Mutating a nanobody against bacterial MutS

The nanobody covered a mostly helical surface of MutS, a bacterial DNA mismatch repair protein, along with a neighbouring strand and loop. Hydrophobic and aromatic side chains lay beside a run of acidic residues there, with arginine toward the far end of the helical stretch.

Target sequence: MTPTSRNSESDSDAVEHEVEPVLDLHTFRPSEVADLVTEYLRACRARGFTTVELIHGKGSGALARTVHATLSRLDTVESFELGHGPRGGWGRTRVRLRN

Starting nanobody: EVQLVESGGGLVQPGGSLRLSCAASGRTFSIYSMAWFRQAPGQEREFVAGIRISDGSTLYADSVRGRFTNSRDNSKNTLYLQMNSLRAEDTAVYYCAATQISLLPFLGSSQLFFYWGQGTLVTVSS

Modelled complex:
Amino acid sequence: MTPTSRNSESDSDAVEHEVEPVLDLHTFRPSEVADLVTEYLRACRARGFTTVELIHGKGSGALARTVHATLSRLDTVESFELGHGPRGGWGRTRVRLRN
Amino acid sequence: EVQLVESGGGLVQPGGSLRLSCAASGRTFSIYSMAWFRQAPGQEREFVAGIRISDGSTLYADSVRGRFTNSRDNSKNTLYLQMNSLRAEDTAVYYCAATQISLLPFLGSSQLFFYWGQGTLVTVSS
């Protein structure tokens, strides 16, 4: 992902169309998830993203419940919903960040 | 935007040393952590060393602990990797990466880094 109209405009937001942030939570221990999600969303918001996808899987639903409980407590989160469509359905949660 | 440029790679004999540099420019005030990752041919990119900017705390992969030292020049926004006692298995492209995440235990996870350099090649060969 090397943006390229100018390649470098460090203090201006490059026009390069960035892929929406996606974080796969399966590689982290459940005890880490609340803090990680909180910090990741803060970093994404600071970077200027408005939508983030969190992958938690379908499994028993425990990870999804932890993620949703965390999102419900965050004032940086405007709304969230389980994903729909072919990209994973309800194994993912799409988060809209408050601007 | 943040830009990262690595330099200092090259060919070195086993047992030798190299020092890599990563110069950060642009909106560097938003960088809370930096790290080195490496990728050998046919391998996945792997964590090498990371540093939290606020307090200078460092994390190393077990394979490089004791041989590599991560350090930072605060005045120049430049990250250094001093690599000593180099081995053939250290041959790889080394990438500098940066993130707004300051949680040290997570610095080994490449998906948490938003900015990446283009890489510099290190070849360790007799």

Every structure and every effect on binding described here was predicted by computer, not measured. Residues are numbered sequentially along each chain, not by an antibody scheme. The starting nanobody, which met the target through its third hypervariable loop, CDR3, was the first working design. Each round was built on the working design of the moment and compared with it.

In round 1, binder Gln100 to Thr was predicted to be deleterious. The glutamine had rested against target Ala43 and made a backbone hydrogen bond to target Arg42. The variant could not be placed reliably, but threonine is shorter and branches near the backbone, so it may have fitted the helix less well.

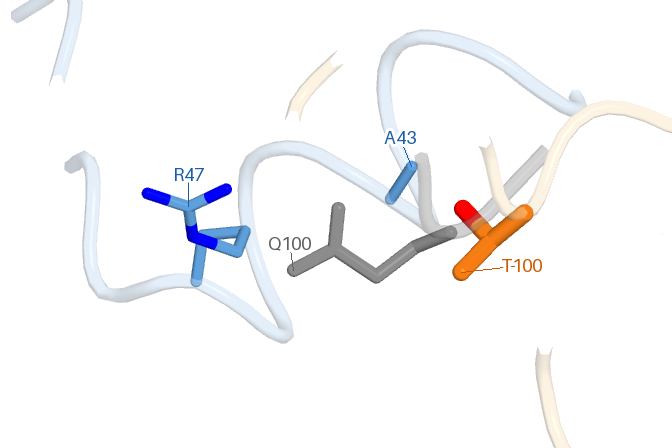
Binder Gln100 to Thr near target Ala43 and Arg47, with the old side chain in gray, the new one in orange and target residues in blue. Each close-up shows one of several predicted models, with close polar atoms joined by dashes; only those that persist from model to model count as bonds in the text.

Round 2 changed binder Leu112 to Gly, with a deleterious predicted effect. The leucine had nestled against target Leu36 and Tyr40. No trustworthy pose emerged, though removing the side chain presumably left that hydrophobic patch uncovered.

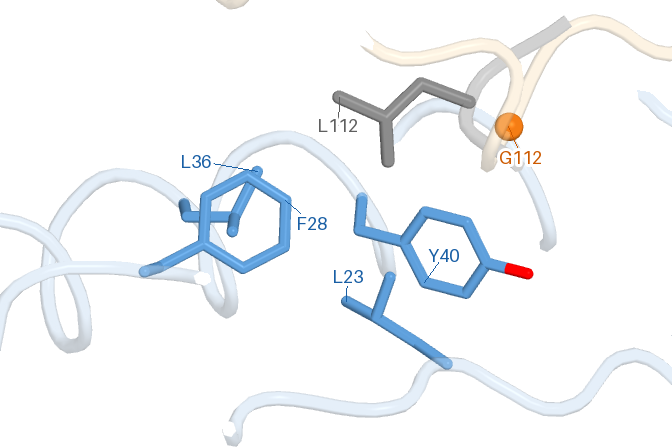
Binder Leu112 to Gly, overlaid on the earlier pose, with target Leu23, Phe28, Leu36 and Tyr40.

Binder Leu112 to Ala, in round 3, was predicted to be strongly deleterious. The pose was again uncertain, and a methyl group probably could not replace leucine against target Leu36 and Tyr40. The contacts did not explain why alanine fared worse than glycine.

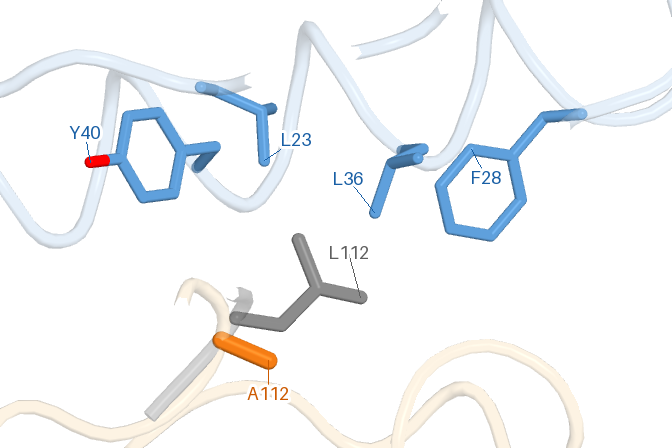
Binder Leu112 to Ala among target Leu23, Phe28, Leu36 and Tyr40.

Round 4 combined binder Gln100 to Lys with Gln111 to Asn, and the prediction was strongly deleterious. Gln100 had lain on target Ala43, while binder Gln111 had touched target Leu23 and hydrogen-bonded to the backbone of target Asp24. With no dependable pose, the added charge and the shorter amide both remained possible causes.

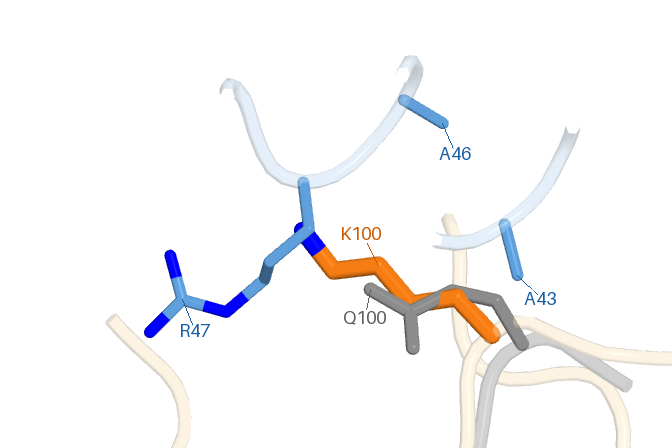
Binder Gln100 to Lys, overlaid on the earlier pose, with target Ala43, Ala46 and Arg47.

In round 5, binder Gln100 to Arg and Leu112 to Ser were together predicted to be highly deleterious. The variant found no clear placement. A small polar serine would suit target Leu36 and Tyr40 poorly, and arginine might be repelled by target Arg47, but their effects could not be separated.

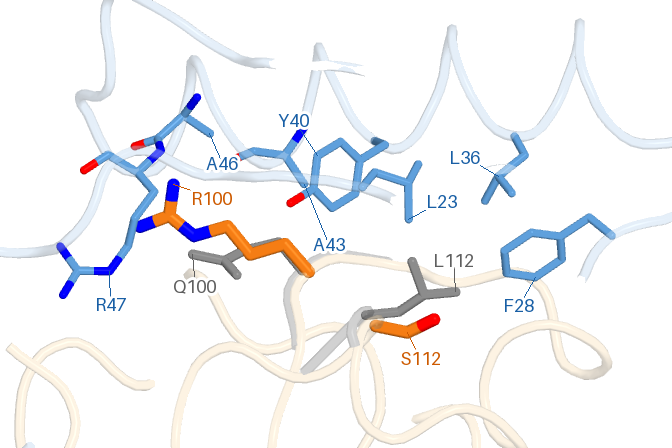
Binder Gln100 to Arg and Leu112 to Ser, overlaid on the earlier pose, with target Leu36, Tyr40, Ala43 and Arg47.

Round 6, binder Phe106 to Tyr, came out neutral in the prediction. Tyrosine kept the ring's contacts with target Phe28, Glu32 and Leu36 and added a hydrogen bond to the backbone of that glutamate, while the pose shifted. A new hydrogen bond often does little more than replace one to water, which may have applied here. The starting sequence remained the working design.

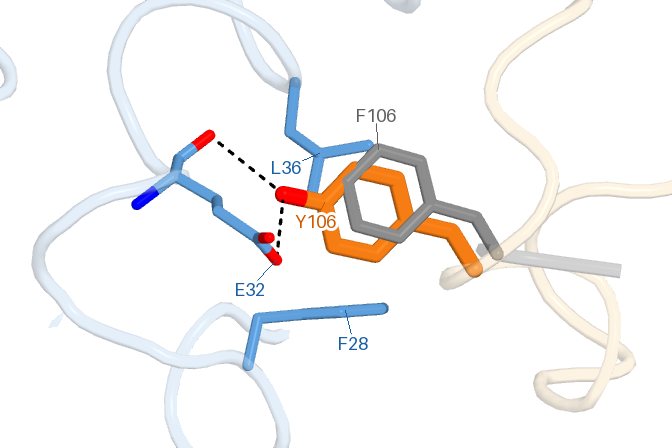
Binder Phe106 to Tyr beside target Phe28, Glu32 and Leu36.

For binder Leu103 to Phe, round 7 predicted a strongly deleterious effect. The leucine had leaned on target Glu39. A larger, rigid ring may not have fitted against the helix, although the variant's placement was too uncertain to show this.

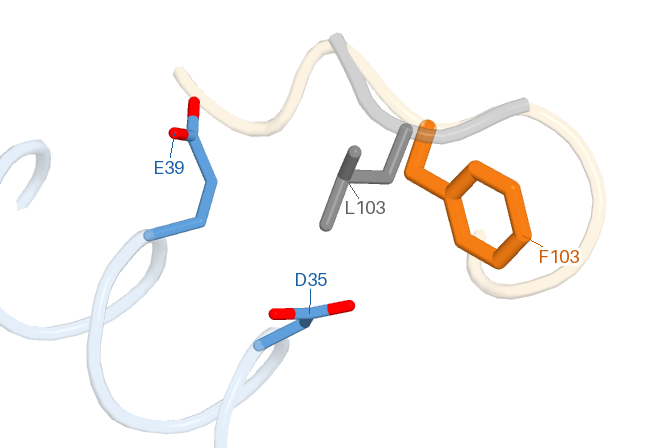
Binder Leu103 to Phe, overlaid on the earlier pose, with target Asp35 and Glu39.

Round 8 changed binder Pro105 to Arg, which was predicted to be beneficial. Proline had made no lasting contact, whereas arginine formed a salt bridge with target Asp35. A long, positive side chain plausibly suited this acidic stretch, and removing proline may also have relaxed the loop. Arg105 entered the working design.

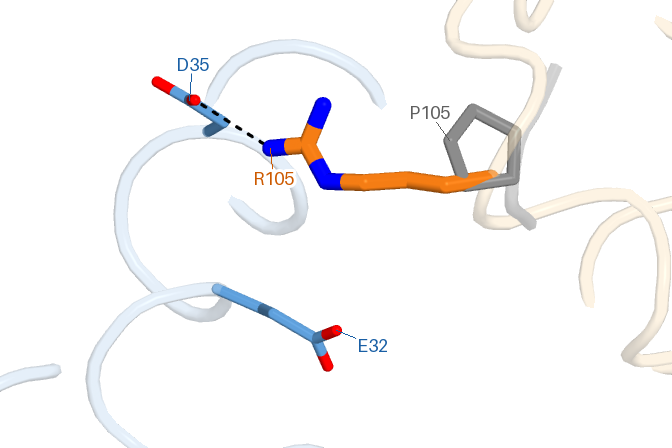
Binder Pro105 to Arg near target Glu32 and Asp35.

Round 9 paired binder Leu103 to Gly with Arg105 to Asn and was predicted to be strongly deleterious. Leucine's packing against target Asp35 and Glu39 gave way to a backbone hydrogen bond to Glu39, and the salt bridge gave way to a hydrogen bond to target Glu32. Binder Ser102 gained a backbone hydrogen bond to target Glu39, and binder Phe106 reached target Asp35 and Glu39. These gains apparently did not make up for the lost bulk, the lost charge or both.

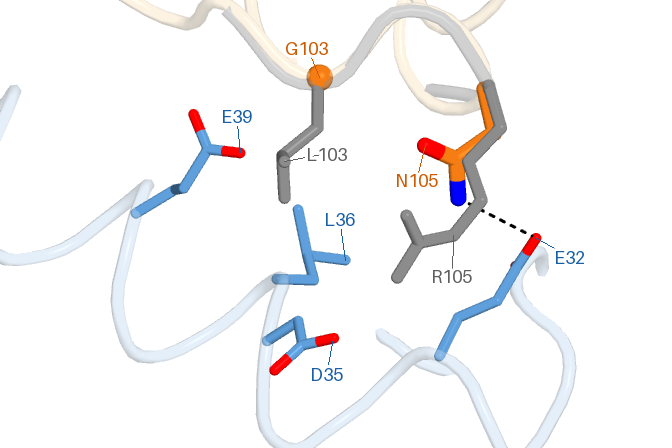
Binder Leu103 to Gly and Arg105 to Asn with target Glu32, Asp35, Leu36 and Glu39.

Binder Phe114 to Leu, in round 10, was computed to be highly deleterious. The ring had spanned target Tyr40, Ala43, Cys44 and Arg47. The variant had no reliable pose, but the result suggested that this site needed the size or flatness of a ring as well as hydrophobicity.

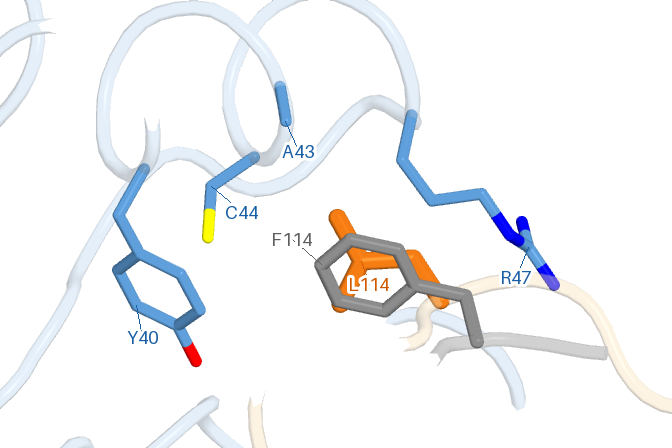
Binder Phe114 to Leu among target Tyr40, Ala43, Cys44 and Arg47.

Round 11 introduced binder Ile101 to Tyr and Phe106 to Met, a pair predicted to be severely deleterious. Isoleucine had sat against target Glu39 and Tyr40, and phenylalanine against target Phe28, Glu32 and Leu36. Tyrosine's bulk or methionine's flexibility could have been responsible, and no credible pose was available to help decide.

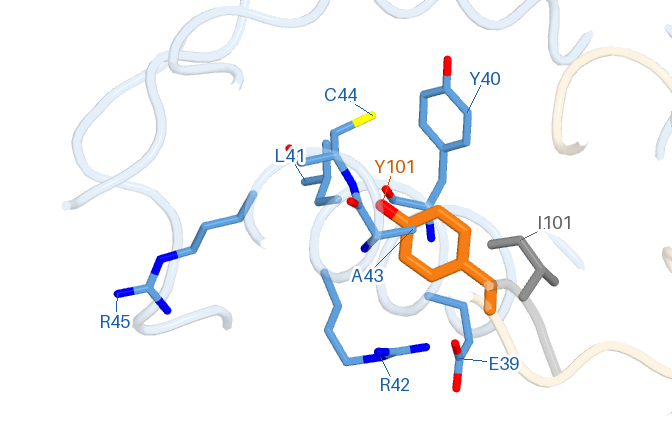
Binder Ile101 to Tyr, overlaid on the earlier pose, with target Glu39 through Arg45.

In round 12, binder Tyr32 to Phe and Ser102 to Asn were jointly predicted to be neutral. Tyr32, in CDR1, had only grazed target Arg42, and phenylalanine settled against it. Serine had brushed target Glu39, and asparagine made a backbone hydrogen bond to it. Binder Tyr115 also hydrogen-bonded to target Arg47. It was unclear why these contacts brought no gain, and neither mutation was kept.

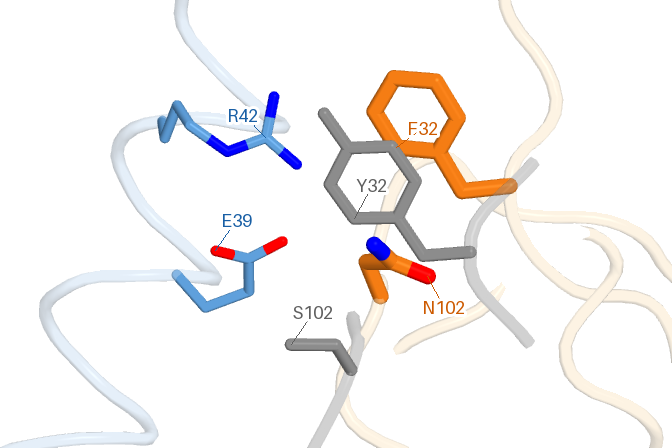
Binder Ser102 to Asn and Tyr32 to Phe with target Glu39 and Arg42.

Round 13 made binder Gln111 to Asn alone, with a strongly deleterious predicted result. The pose was unresolved, but an amide shorter by one methylene probably could not both rest on target Leu23 and reach the backbone of target Asp24. This mutation might therefore have sufficed to cause the loss in round 4.

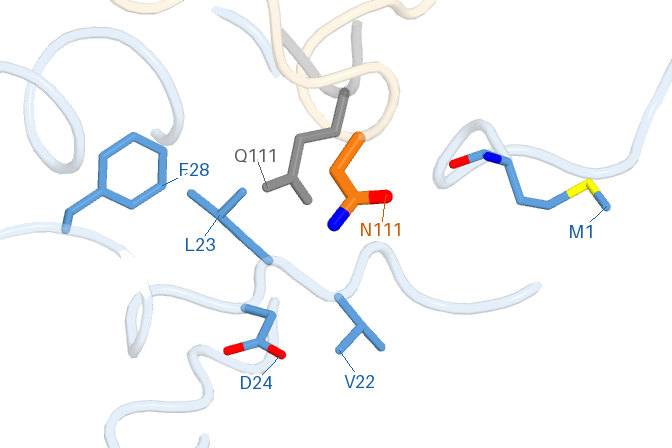
Binder Gln111 to Asn near target Val22, Leu23, Asp24 and Phe28.

Binder Tyr32 to Ile, in round 14, was predicted to be beneficial. Isoleucine gave up tyrosine's faint contact with target Arg42 and made no steady one of its own. Elsewhere, binder Ser102 gained backbone and side-chain hydrogen bonds to target Glu39, binder Tyr115 hydrogen-bonded to target Arg47, and binder Leu103 left target Asp35. The benefit was probably indirect, perhaps through the way CDR3 settled. Ile32 joined Arg105 in the working design.

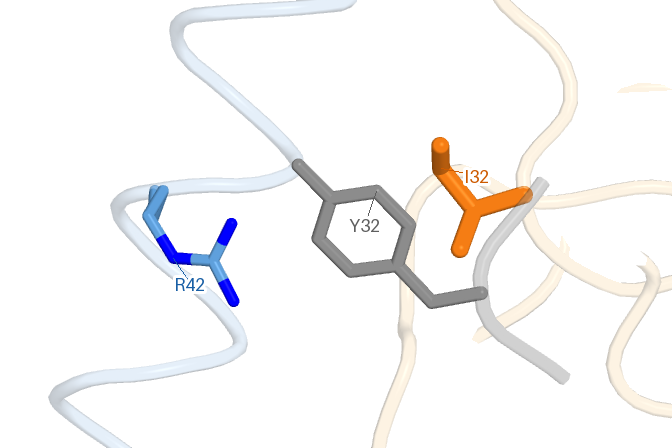
Binder Tyr32 to Ile near target Arg42.

Round 15 combined binder Phe106 to Tyr with Ser109 to Gly, and the prediction was strongly deleterious. Phenylalanine had contacted target Glu32 and Leu36, and serine target Phe28; the variant could not be positioned with confidence. Tyrosine's earlier neutrality cast suspicion on glycine, which could loosen the loop, but the background had changed and glycine was never tried alone.

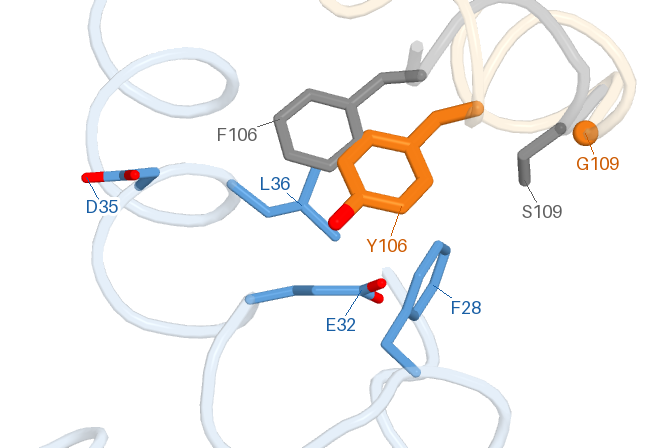
Binder Phe106 to Tyr and Ser109 to Gly with target Phe28, Glu32, Asp35 and Leu36.

Round 16 applied binder Gln100 to Thr to the updated working design, where it was predicted to be deleterious. Threonine only skimmed target Ala43, against which glutamine had packed, and binder Phe114 lost a contact with target Phe49. Together with round 1, this suggested that threonine lacked the necessary reach.

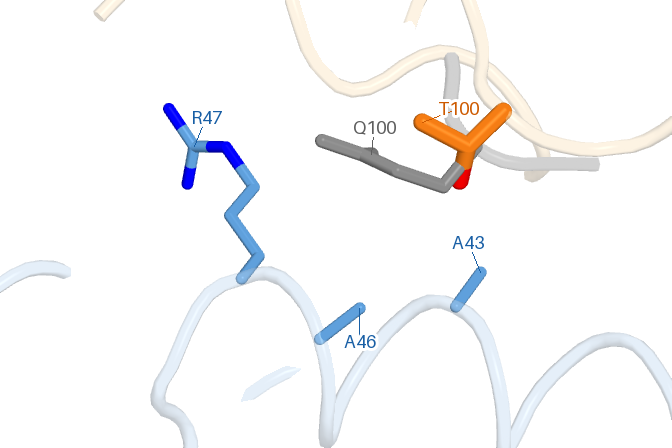
Binder Gln100 to Thr beside target Ala43, Ala46 and Arg47.

In round 17, binder Phe106 to Val and Ser110 to Asp were together predicted to be beneficial. Valine touched target Phe28 and Glu32, where phenylalanine had touched Glu32 and Leu36, and binder Leu103 spread onto target Asp35 and Leu36. Neither residue at binder position 110 held a steady contact. Binder Arg105 lost its salt bridge to target Asp35, and binder Phe114 parted from target Phe49. The smaller valine may have allowed repacking, or aspartate may have shaped the loop, so neither could take sole credit. Both were kept.

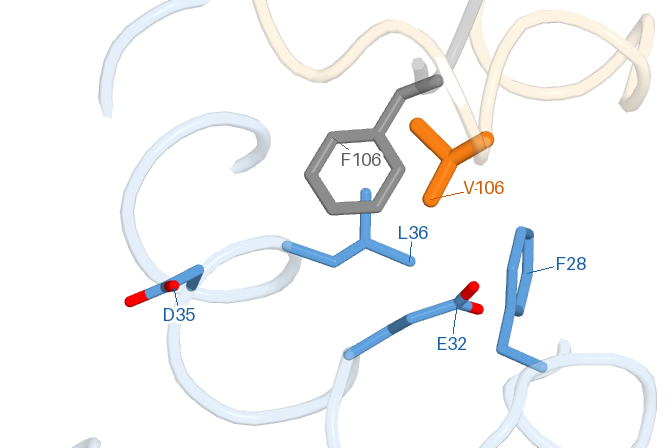
Binder Phe106 to Val with target Phe28, Glu32, Asp35 and Leu36.

The best design overall thus carried Tyr32 to Ile, Pro105 to Arg, Phe106 to Val and Ser110 to Asp. Its predicted binding was far better than that of the starting nanobody, although its interface was modelled with only moderate confidence.

Final nanobody: EVQLVESGGGLVQPGGSLRLSCAASGRTFSIISMAWFRQAPGQEREFVAGIRISDGSTLYADSVRGRFTNSRDNSKNTLYLQMNSLRAEDTAVYYCAATQISLLRVLGSDQLFFYWGQGTLVTVSS

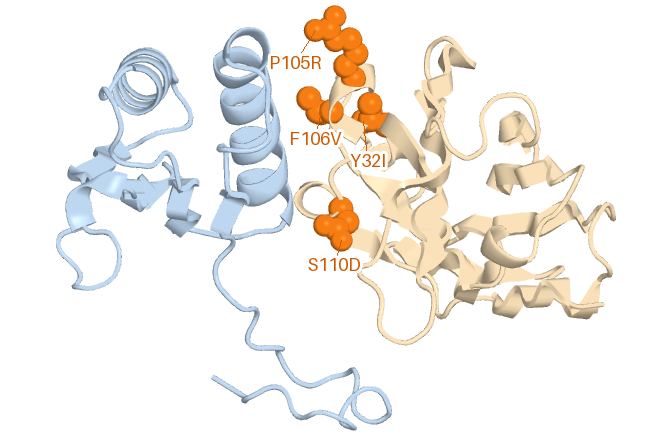
The whole final complex, with the target in pale blue, the binder in pale orange and side chains that differ from the start as orange spheres.

The predictions favored an interface carried by CDR3, with hydrophobic side chains of well-matched size. Binder Leu112 covered target Leu23, Phe28, Leu36 and Tyr40, and the ring of binder Phe114 lay across target Tyr40, Ala43, Cys44 and Arg47. Binder Ile101 and Leu103 lined the helix around target Glu39. Binder position 106 was more permissive, accepting tyrosine in the starting background and valine alongside Asp110.

Around that core, the predictions favored glutamine at binder positions 100 and 111, reaching target Ala43 and the target Asp24 backbone respectively. They also favored arginine at binder position 105, facing the acidic stretch, where it ended in a salt bridge with target Glu32. Isoleucine was preferred to tyrosine at binder position 32, and came with hydrogen bonds from binder Ser102 and Tyr115 to target Glu39 and Arg47. The binder changes most clearly to avoid were shrinking Leu112, shortening Gln100 or Gln111, trading the ring of Phe114 for leucine, and enlarging Leu103 to phenylalanine.